Engineer: The target is a DUF4440 domain-containing protein from Colwelliaceae, possibly just one domain of it: MKNFLKLAVFIFCSSSPAYANEQALAELDAYWAEAERAVLEGDFAAYKASYHEDAILVSGFKNVSYPIANALARWQQGFDDTKDGKITASVEFRFSKRFHDQTTAHETGLFFYSTTDENGNKSDFIAHMDALLVKKSGKWVMMMEFQKSQASQAQWDALM

The starting design is a 73-residue minibinder: MTWLEFVEEVLRETAREKGIPPDAVKHGMKLLKQFFDVPDPSEDALGVVANWLRDHGVSEEDIEEVIERLRGF

Co-folded model of the target and the binder:
Amino acid sequence: MKNFLKLAVFIFCSSSPAYANEQALAELDAYWAEAERAVLEGDFAAYKASYHEDAILVSGFKNVSYPIANALARWQQGFDDTKDGKITASVEFRFSKRFHDQTTAHETGLFFYSTTDENGNKSDFIAHMDALLVKKSGKWVMMMEFQKSQASQAQWDALM
Amino acid sequence: MTWLEFVEEVLRETAREKGIPPDAVKHGMKLLKQFFDVPDPSEDALGVVANWLRDHGVSEEDIEEVIERLRGF
């Protein structure tokens, strides 16, 4: 009488590099879309949550670097005014270079920030930016935002 | 007087001459102050002002005169 020893074969299934890369990029696109929604709707809590608590802001306009908490404190009034309908605000992002794997990203591009007051006066600002992001506990968060220098409308249009 | 206060004075003067509403200047200055908090002229801030003037129909010649005045603060 033969006892068959069942061989348990553990097959390690790995995602293809192309599939894992596409998923990370889709997640990053969703990160930026959420940032855009939070600005548009005046959702300060969601916008704050998009940053790591130890994130830094680097300003090429002010020639300084400081903790993101200081920037968030300064930005909160604009979000509250948007939520209350006192102003409208929007931001859009366009990227020229996107370096990433499944848990880290460095993204270079432009942001286009616009506000409109109660009287319909519109003001726009376009800037060159770098962003450094990490995925922590299943969530992408910004570690560094570098607002580098002013960009032109032509530079914005070229990144469609 | 800070540089940004000087910018506002010059833009209000220019706006009166060009028929730009005073509340448009106020809103433009709010955006400028959001990104710039420096005591001296910067080329990036001057570029923002130049674009704002251009968007309000100011000629390139008049923009250059304003920018040189702001740069020389």
């Amino acid at each position: 009488m033969k006892n068959f020893l069942k061989l348990a074969v553990f097959i390690f299934c790995s995602s293809s590099p192309a599939y894992a890369n596409e998923q990370a990029l889709a997640e990053l696109d969703a990160y930026w879309a959420e940032a855009e929604r939070a600005v548009l709707e005046g959702d300060f809590a969601a916008y704050k949550a998009s940053y790591h608590e130890d994130a830094i802001l680097v300003s090429g306009f002010k020639n300084v670097s400081y903790p993101i908490a200081n920037a968030l404190a300064r930005w909160q009034q604009g979000f509250d005014d948007t939520k209350d309908g006192k102003i409208t605000a929007s931001v859009e992002f366009r990227f020229s270079k996107r370096f990433h794997d499944q848990t880290t990203a460095h993204e270079t591009g432009l942001f286009f920030y616009s506000t409109t007051d109660e009287n319909g006066n519109k003001s726009d600002f376009i800037a060159h930016m770098d962003a450094l992001l990490v995925k922590k506990s299943g969530k992408w968060v910004m570690m560094m935002e570098f607002q580098k220098s002013q960009a032109s409308q032509a530079q914005w249009d070229a990144l469609m | 007087m800070t540089w940004l206060e000087f910018v506002e004075e010059v833009l209000r003067e220019t706006a009166r001459e060009k028929g730009i509403p005073p509340d448009a200047v106020k809103h433009g200055m709010k955006l400028l102050k959001q990104f710039f908090d420096v005591p001296d002229p910067s080329e990036d801030a001057l570029g923002v002002v130049a674009n704002w003037l251009r968007d309000h129909g100011v000629s390139e010649e008049d923009i250059e005169e304003v920018i040189e005045r702001l740069r020389g603060f």

How does it sit?

Analyst: Every structure and binding outcome here is computed, not measured. The binder's second helix lies along target strands, with His27 against the stretches around Thr115 and Asn121, and Leu31 and Phe35 on the target's Tyr113 and Phe125. The binder's next loop meets the target's Phe61 and Lys62, and its third helix reaches the target's Ser149 and Gln150.

Engineer: What does aspartate in place of the binder's His27 do?

Analyst: His27 hydrogen-bonds to the target's Thr115 and the backbones of Thr115 and Asn121, and packs against those residues, Thr116, Asp117, Lys122 and Ser123. The mutant is predicted to bind more weakly, with no reliable pose. Aspartate probably cannot replace the ring's packing or donate its hydrogen bonds, and it brings negative charge near Asp117.

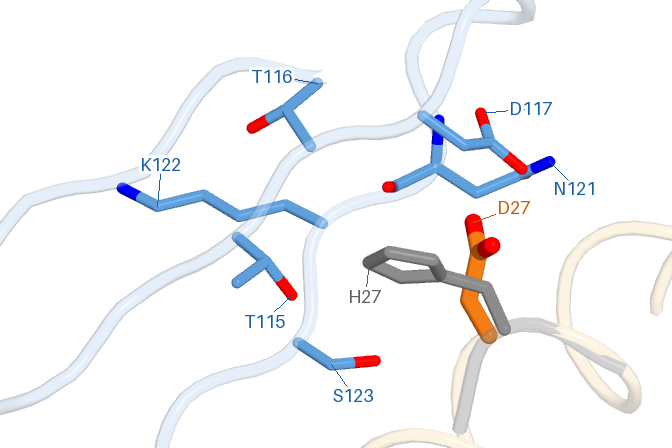
Aspartate in place of His27, overlaid on the earlier pose near Thr115 and Asn121, with the old side chain gray, the new one orange and target residues blue. These views use one predicted model apiece and draw its polar contacts as dashes; the description keeps to bonds found in a majority of the models.

Engineer: What about proline in place of Val38, lysine in place of Pro41 and serine in place of Gly47?

Analyst: In the binder's loop, Val38 rests on the target's Lys62 and Pro41 has no lasting contact. Gly47, in the third helix, grazes the target's Gln150. The modelled interaction gets weaker, and the placement becomes uncertain. Moving a proline could reshape the loop, but no mutation can be blamed individually.

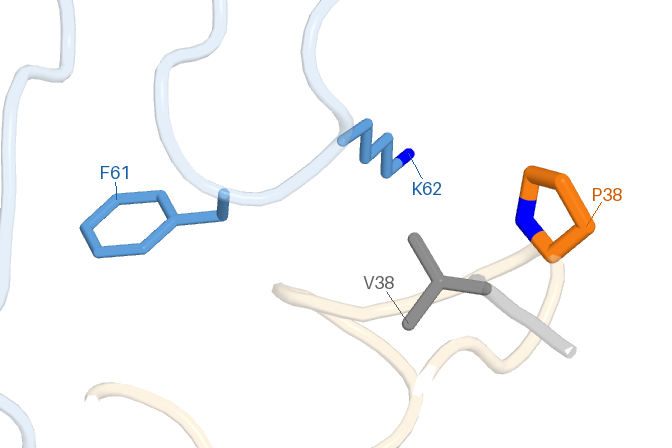
Proline in place of Val38, overlaid on the earlier pose near the target's Phe61 and Lys62.

Engineer: And arginine in place of Asp55?

Analyst: Asp55 sits in the third helix without any consistent target contact. This mutant is a far better predicted binder and becomes the running best. Arg55 packs against the target's Asp124, forms a salt bridge with it and hydrogen-bonds to the target's Gln153. The binder's Asn51 also gains a hydrogen bond to Asp124. The benefit may come from removing a negative charge near that aspartate as well as from the new pairing.

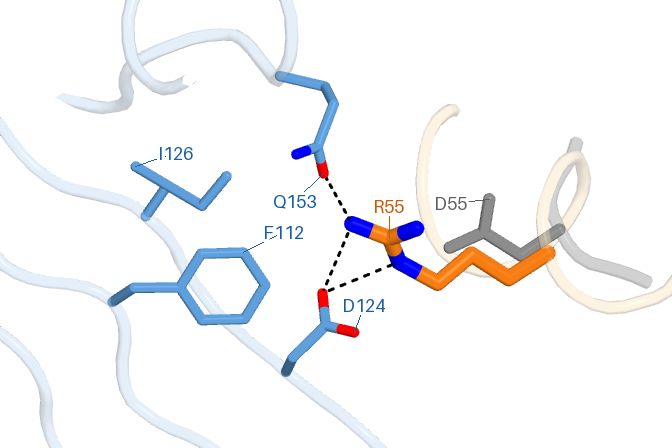
Arginine in place of Asp55, with the target's Phe112, Asp124, Ile126 and Gln153.

Engineer: With Arg55 kept, how does threonine in place of His27 fare?

Analyst: The histidine is still packing and hydrogen-bonding around the target's Thr115 and Asn121. The mutant is predicted to bind far worse, and no dependable pose emerges. Threonine is neutral, so charge alone is unlikely to explain this position. Both replacements are small, which suggests the ring's reach and shape matter.

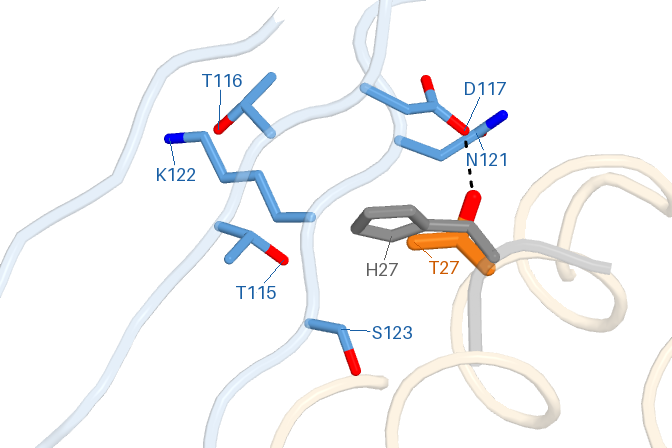
Threonine in place of His27, near the target's Thr115, Asp117, Asn121 and Ser123.

Engineer: What happens with tyrosine in place of Lys33?

Analyst: Lys33, in the second helix, has no regular partner on the target. The mutation is computed to be unfavorable. Tyrosine finds no partner either. The binder's Phe35 and Val38 gain packing on the target's Gln147 and Lys62, while Asn51 and Arg55 lose their hydrogen bonds to Asp124 and Gln153. Any effect seems indirect, and the contacts give no clear cause.

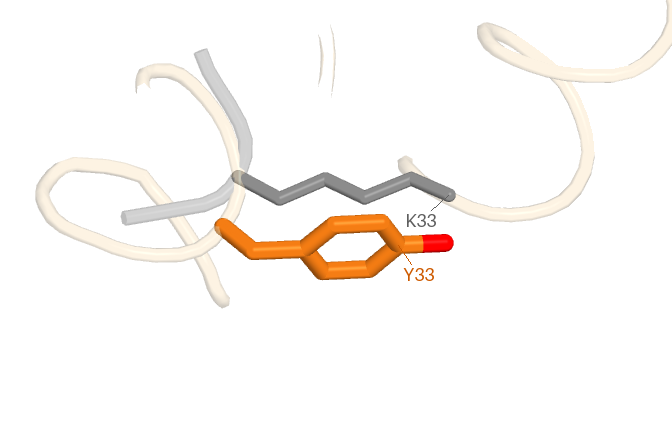
Tyrosine in place of Lys33, with no target residue close enough to be drawn.

Engineer: Suppose we combine serine in place of Gln34, asparagine in place of Asp37 and lysine in place of Arg55.

Analyst: Gln34 and Asp37 brush the target's Lys62, and Gln34 also skims Tyr113. Arg55 engages the target's Asp124 and Gln153. Predicted binding is about the same, so the running best stands. Lysine keeps the salt bridge and the Gln153 hydrogen bond, which may be enough, although its packing on Asp124 and the binder's Asn51 hydrogen bond go. Ser34 and Asn37 remain marginal contacts.

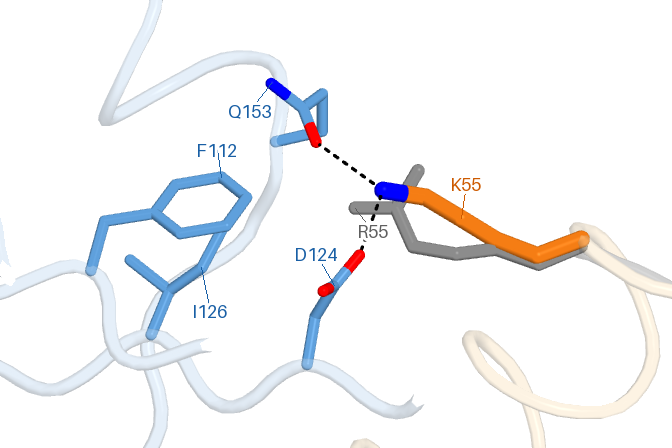
Lysine in place of Arg55, near the target's Asp124 and Gln153.

Engineer: How about glutamate in place of Thr2, histidine in place of Gly28 and aspartate in place of Asn51?

Analyst: Thr2 makes no sustained contact, Gly28 in the second helix just reaches the target's Ser123, and Asn51 hydrogen-bonds to the target's Asp124. The modelled interaction gets much stronger, and all three mutations join Arg55 in the running best. His28 hydrogen-bonds to Ser123, Asp51 bonds to the target's Gln150, and Glu2 stays unengaged.

Elsewhere, the binder's Gln34 gains a backbone hydrogen bond to Lys62, Val38 packs on that lysine, and Phe35 trades Phe111 for Gln147, while Arg55 lets go of Gln153. The new polar contacts plausibly help, but this mutant cannot apportion the credit.

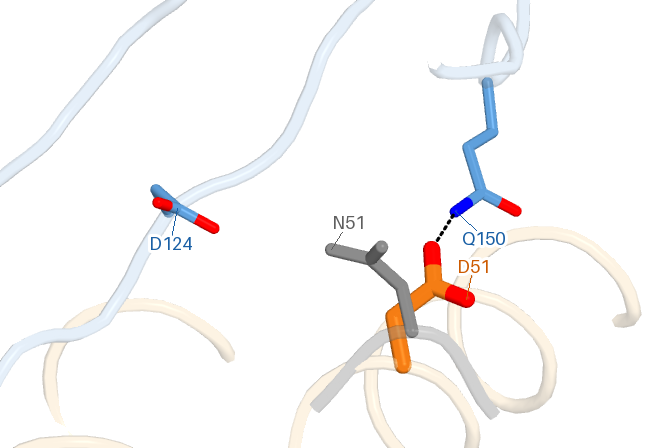
Aspartate in place of Asn51, with the target's Asp124 and Gln150.

Engineer: From there, what of tryptophan in place of Ala24, arginine in place of Leu31 and glutamate in place of Phe35?

Analyst: All lie in the second helix. Ala24 touches the target's Asn121, Leu31 covers Ser123, Asp124 and Phe125, and Phe35 nestles among Phe61, Tyr113, Phe125 and Gln147. The mutant is a much poorer predicted binder, without a trustworthy pose. Burying charges against an aromatic surface is probably costly, and tryptophan may crowd Asn121, but these effects cannot be separated.

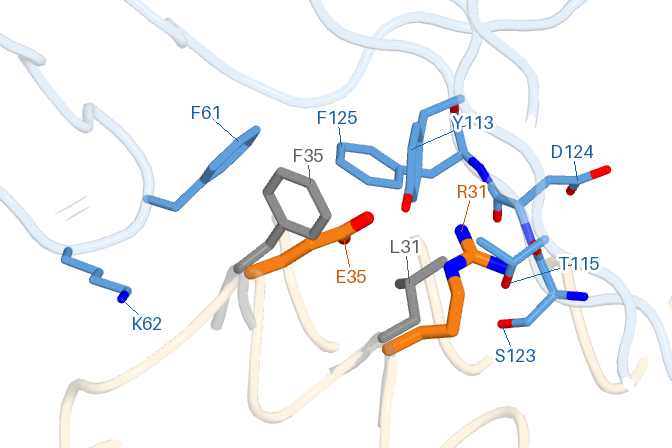
Arginine in place of Leu31 and glutamate in place of Phe35, overlaid on the earlier pose near the target's Phe61, Tyr113 and Phe125.

Engineer: And histidine in place of Ala24, alone?

Analyst: Alanine's methyl group rests against the target's Asn121. The mutant is predicted to bind much more weakly. Yet His24 packs on Asn121 and hydrogen-bonds to it, and the binder's Asp23 bonds to it too. Farther away, Gln34 loses its backbone bond to the target's Lys62. The larger residue may nudge the helix, though the contacts do not fully explain the drop.

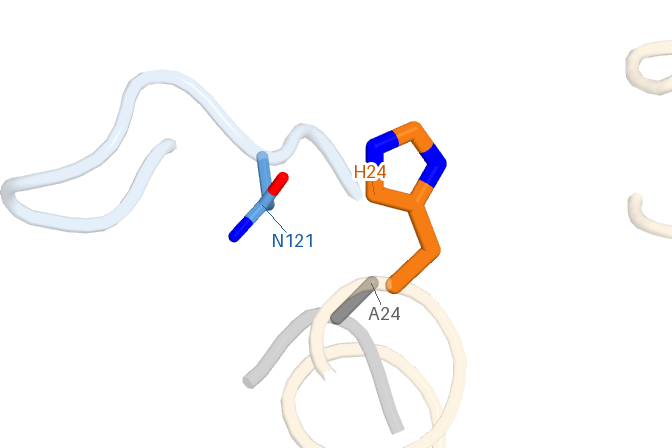
Histidine in place of Ala24, beside the target's Asn121.

Engineer: What does phenylalanine in place of His28 give?

Analyst: His28 hydrogen-bonds to the target's Ser123. This mutant is predicted to bind worse. Phenylalanine only skims the serine, and the binder's Phe35 loses Gln147, although Arg55 regains packing on Asp124. A similar-sized ring without polar atoms falls short, suggesting that histidine's hydrogen bond contributes.

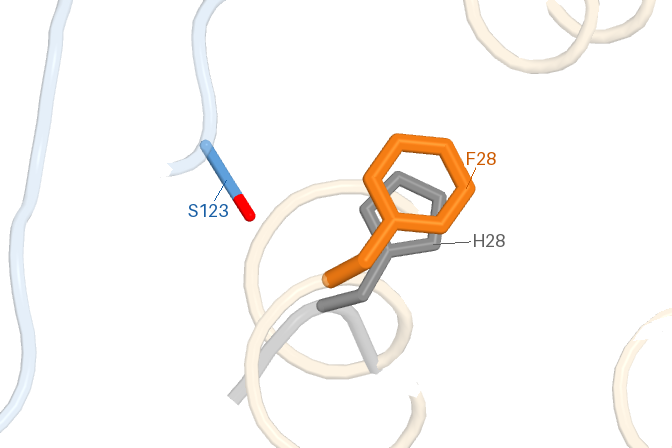
Phenylalanine in place of His28, beside the target's Ser123.

Engineer: How does glutamate in place of Asp44 compare?

Analyst: Asp44, in the third helix, packs against the target's Phe61, Ser149 and Gln150 and hydrogen-bonds to the Gln150 backbone. The modelled interaction gets weaker. Glutamate keeps that bond but loses the packing on Gln150, while the binder's Gln34 and Phe35 lose their contacts with Lys62 and Phe61, respectively. The charge is unchanged, so the extra length probably disturbs the fit.

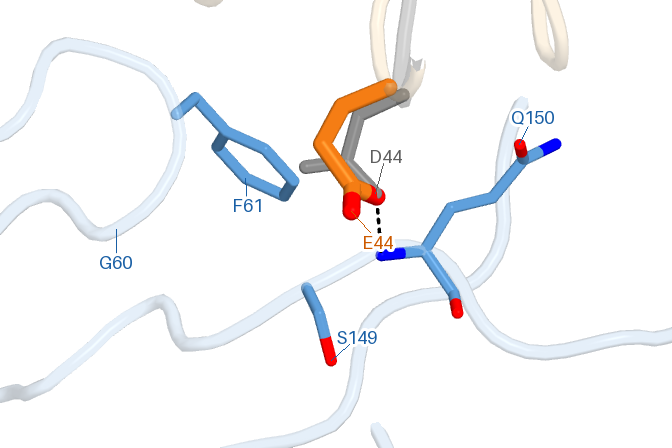
Glutamate in place of Asp44, with the target's Gly60, Phe61, Ser149 and Gln150.

Engineer: What about histidine in place of Arg55?

Analyst: Arg55 forms the salt bridge to the target's Asp124. Predicted binding hardly changes, and arginine stays. His55 loses the bridge and merely brushes the target's Lys122. The bridge thus looks dispensable in this design, and the earlier gain may owe much to removing the binder's aspartate.

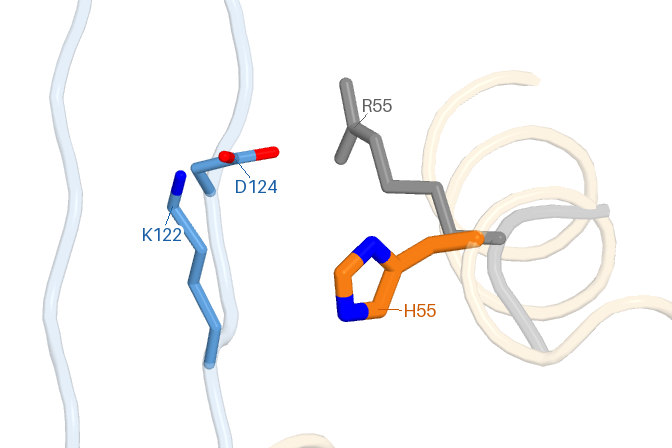
Histidine in place of Arg55, with the target's Lys122 and Asp124.

Engineer: And serine in place of Asp23?

Analyst: Asp23, in the second helix, hydrogen-bonds to the target's Asn119. The mutant is predicted to bind about as tightly as the running best, and is not kept. Serine bonds to the target's Asn121 instead, so one polar contact apparently substitutes for another.

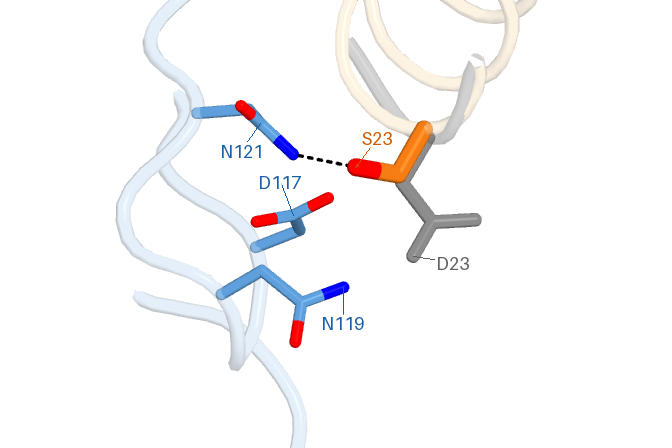
Serine in place of Asp23, with the target's Asp117, Asn119 and Asn121.

Engineer: Take threonine in place of Asp23, leucine in place of Lys30 and methionine in place of Phe35. What follows?

Analyst: Asp23 bonds to the target's Asn119, Lys30 has no stable contact, and Phe35 sits against the target's aromatic cluster and Gln147. The combination is computed to be highly unfavorable, leaving no convincing pose. Since position 23 tolerates serine, losing the Phe35 ring is a reasonable suspect, but no mutant isolates it.

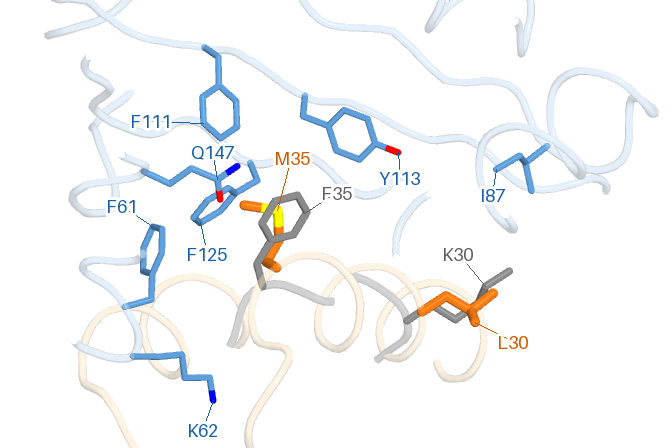
Methionine in place of Phe35 and leucine in place of Lys30, with target residues including Phe61, Tyr113 and Phe125.

Engineer: What does tyrosine in place of Phe36 do?

Analyst: This loop residue packs on the target's Phe61 and Phe125. The mutant is predicted to bind far more weakly. Tyrosine keeps both contacts, but the binder's Gln34 loses its bond to Lys62 and Asp44 comes off Phe61. Phe35 picks up Phe111, and Asp23 bonds to Asn121 while nearing the like-charged Asp117. The added hydroxyl may suit this nonpolar spot poorly and shift the binder.

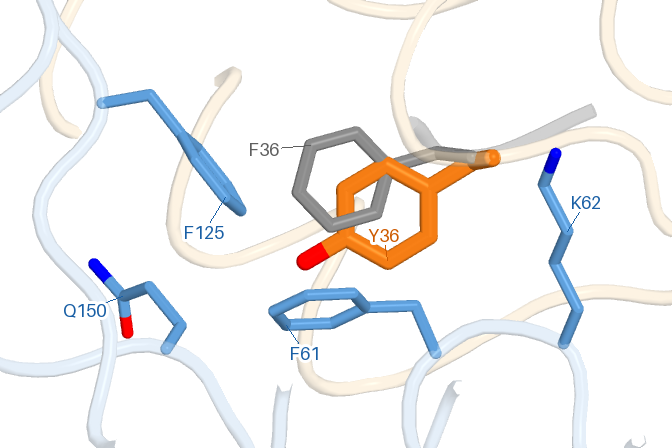
Tyrosine in place of Phe36, with the target's Phe61, Lys62, Phe125 and Gln150.

Engineer: And leucine in place of Asp44?

Analyst: The aspartate lies against the target's Phe61, Ser149 and Gln150, bonding to the Gln150 backbone. The modelled interaction gets much weaker, with no settled pose. Leucine's side chain cannot hydrogen-bond. Taken with glutamate, this suggests the site needs both polarity and a short reach.

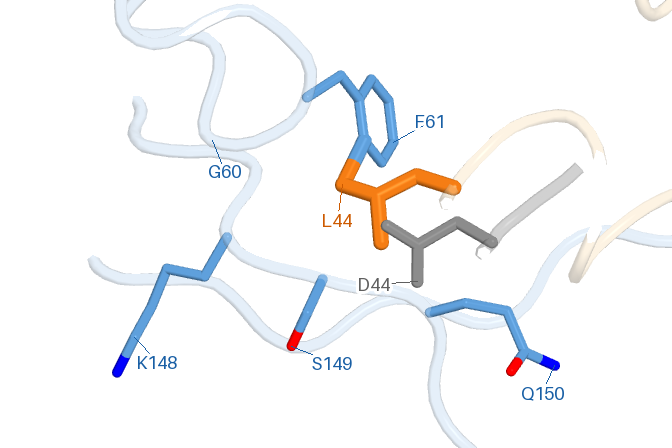
Leucine in place of Asp44, near the target's Phe61, Ser149 and Gln150.

Engineer: How about tyrosine in place of Ala24, valine in place of Leu31 and tryptophan in place of Asp44?

Analyst: Ala24 meets the target's Asn121, Leu31 lies across Ser123 to Phe125, and Asp44 holds the Gln150 backbone. The mutant is a far poorer predicted binder whose position cannot be pinned down. Bulk at 24 and 44 may crowd the interface, as the single mutations there suggest, and valine may leave a gap. Their shares are unknown.

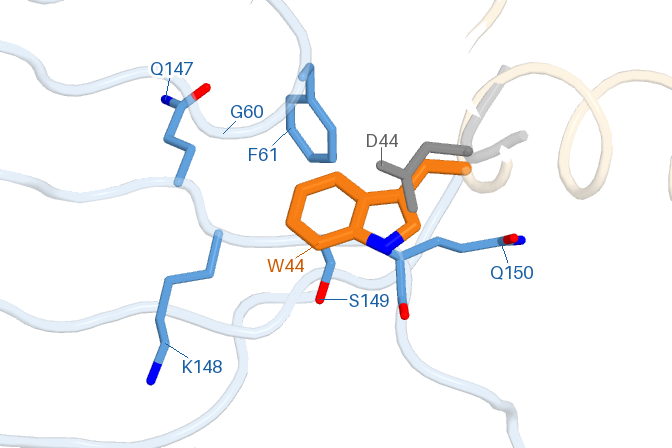
Tryptophan in place of Asp44, overlaid on the earlier pose near the target's Phe61, Ser149 and Gln150.

Engineer: What about lysine in place of Arg55, by itself?

Analyst: Arginine pairs with the target's Asp124. Predicted binding is essentially unchanged, so the running best stays. Lysine makes the same salt bridge, consistent with a position that accepts several non-acidic side chains.

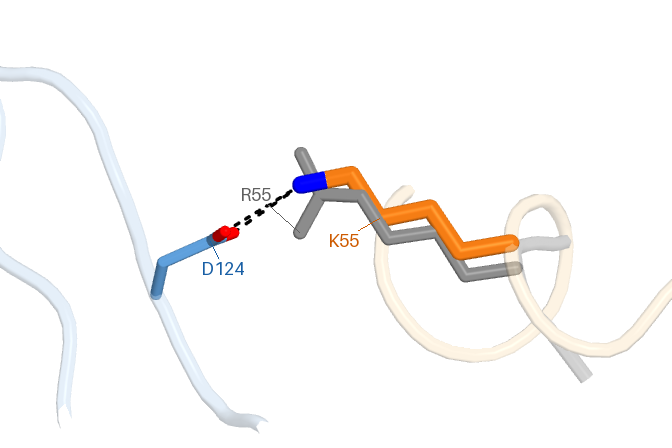
Lysine in place of Arg55, beside the target's Asp124.

Engineer: Which design comes out best overall?

Analyst: The one carrying Glu2, His28, Asp51 and Arg55. It is predicted to bind far better than the start, with a confidently modelled interface. Its sequence is: MEWLEFVEEVLRETAREKGIPPDAVKHHMKLLKQFFDVPDPSEDALGVVADWLRRHGVSEEDIEEVIERLRGF

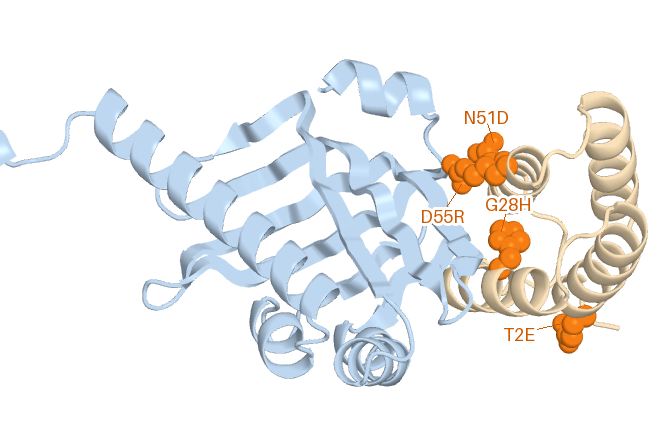
The whole final complex, with the target pale blue, the binder pale orange and side chains that differ from the start as orange spheres.

Engineer: So what does this target want from a binder?

Analyst: The predictions favor a nonpolar center, with the binder's Leu31, Phe35, Phe36 and Val48 over the target's Phe125 and, for the phenylalanines, Phe61. Only Phe36 is tested alone, and even an added hydroxyl is unfavorable there.

Around that center, they favor closely fitted polar groups: histidine at 27 against the target's Thr115 and Asn121, histidine at 28 for Ser123, and a short aspartate at 44 for the Gln150 backbone. Asp51 also bonds to Gln150, though its own contribution is unresolved. Position 24 appears best kept small, while 23 accepts aspartate or serine and 55 accepts arginine, lysine or histidine.

They argue against aspartate at 55, small replacements at 27, bulk at 24, a longer or greasy residue at 44 and, less certainly, charges in the nonpolar center.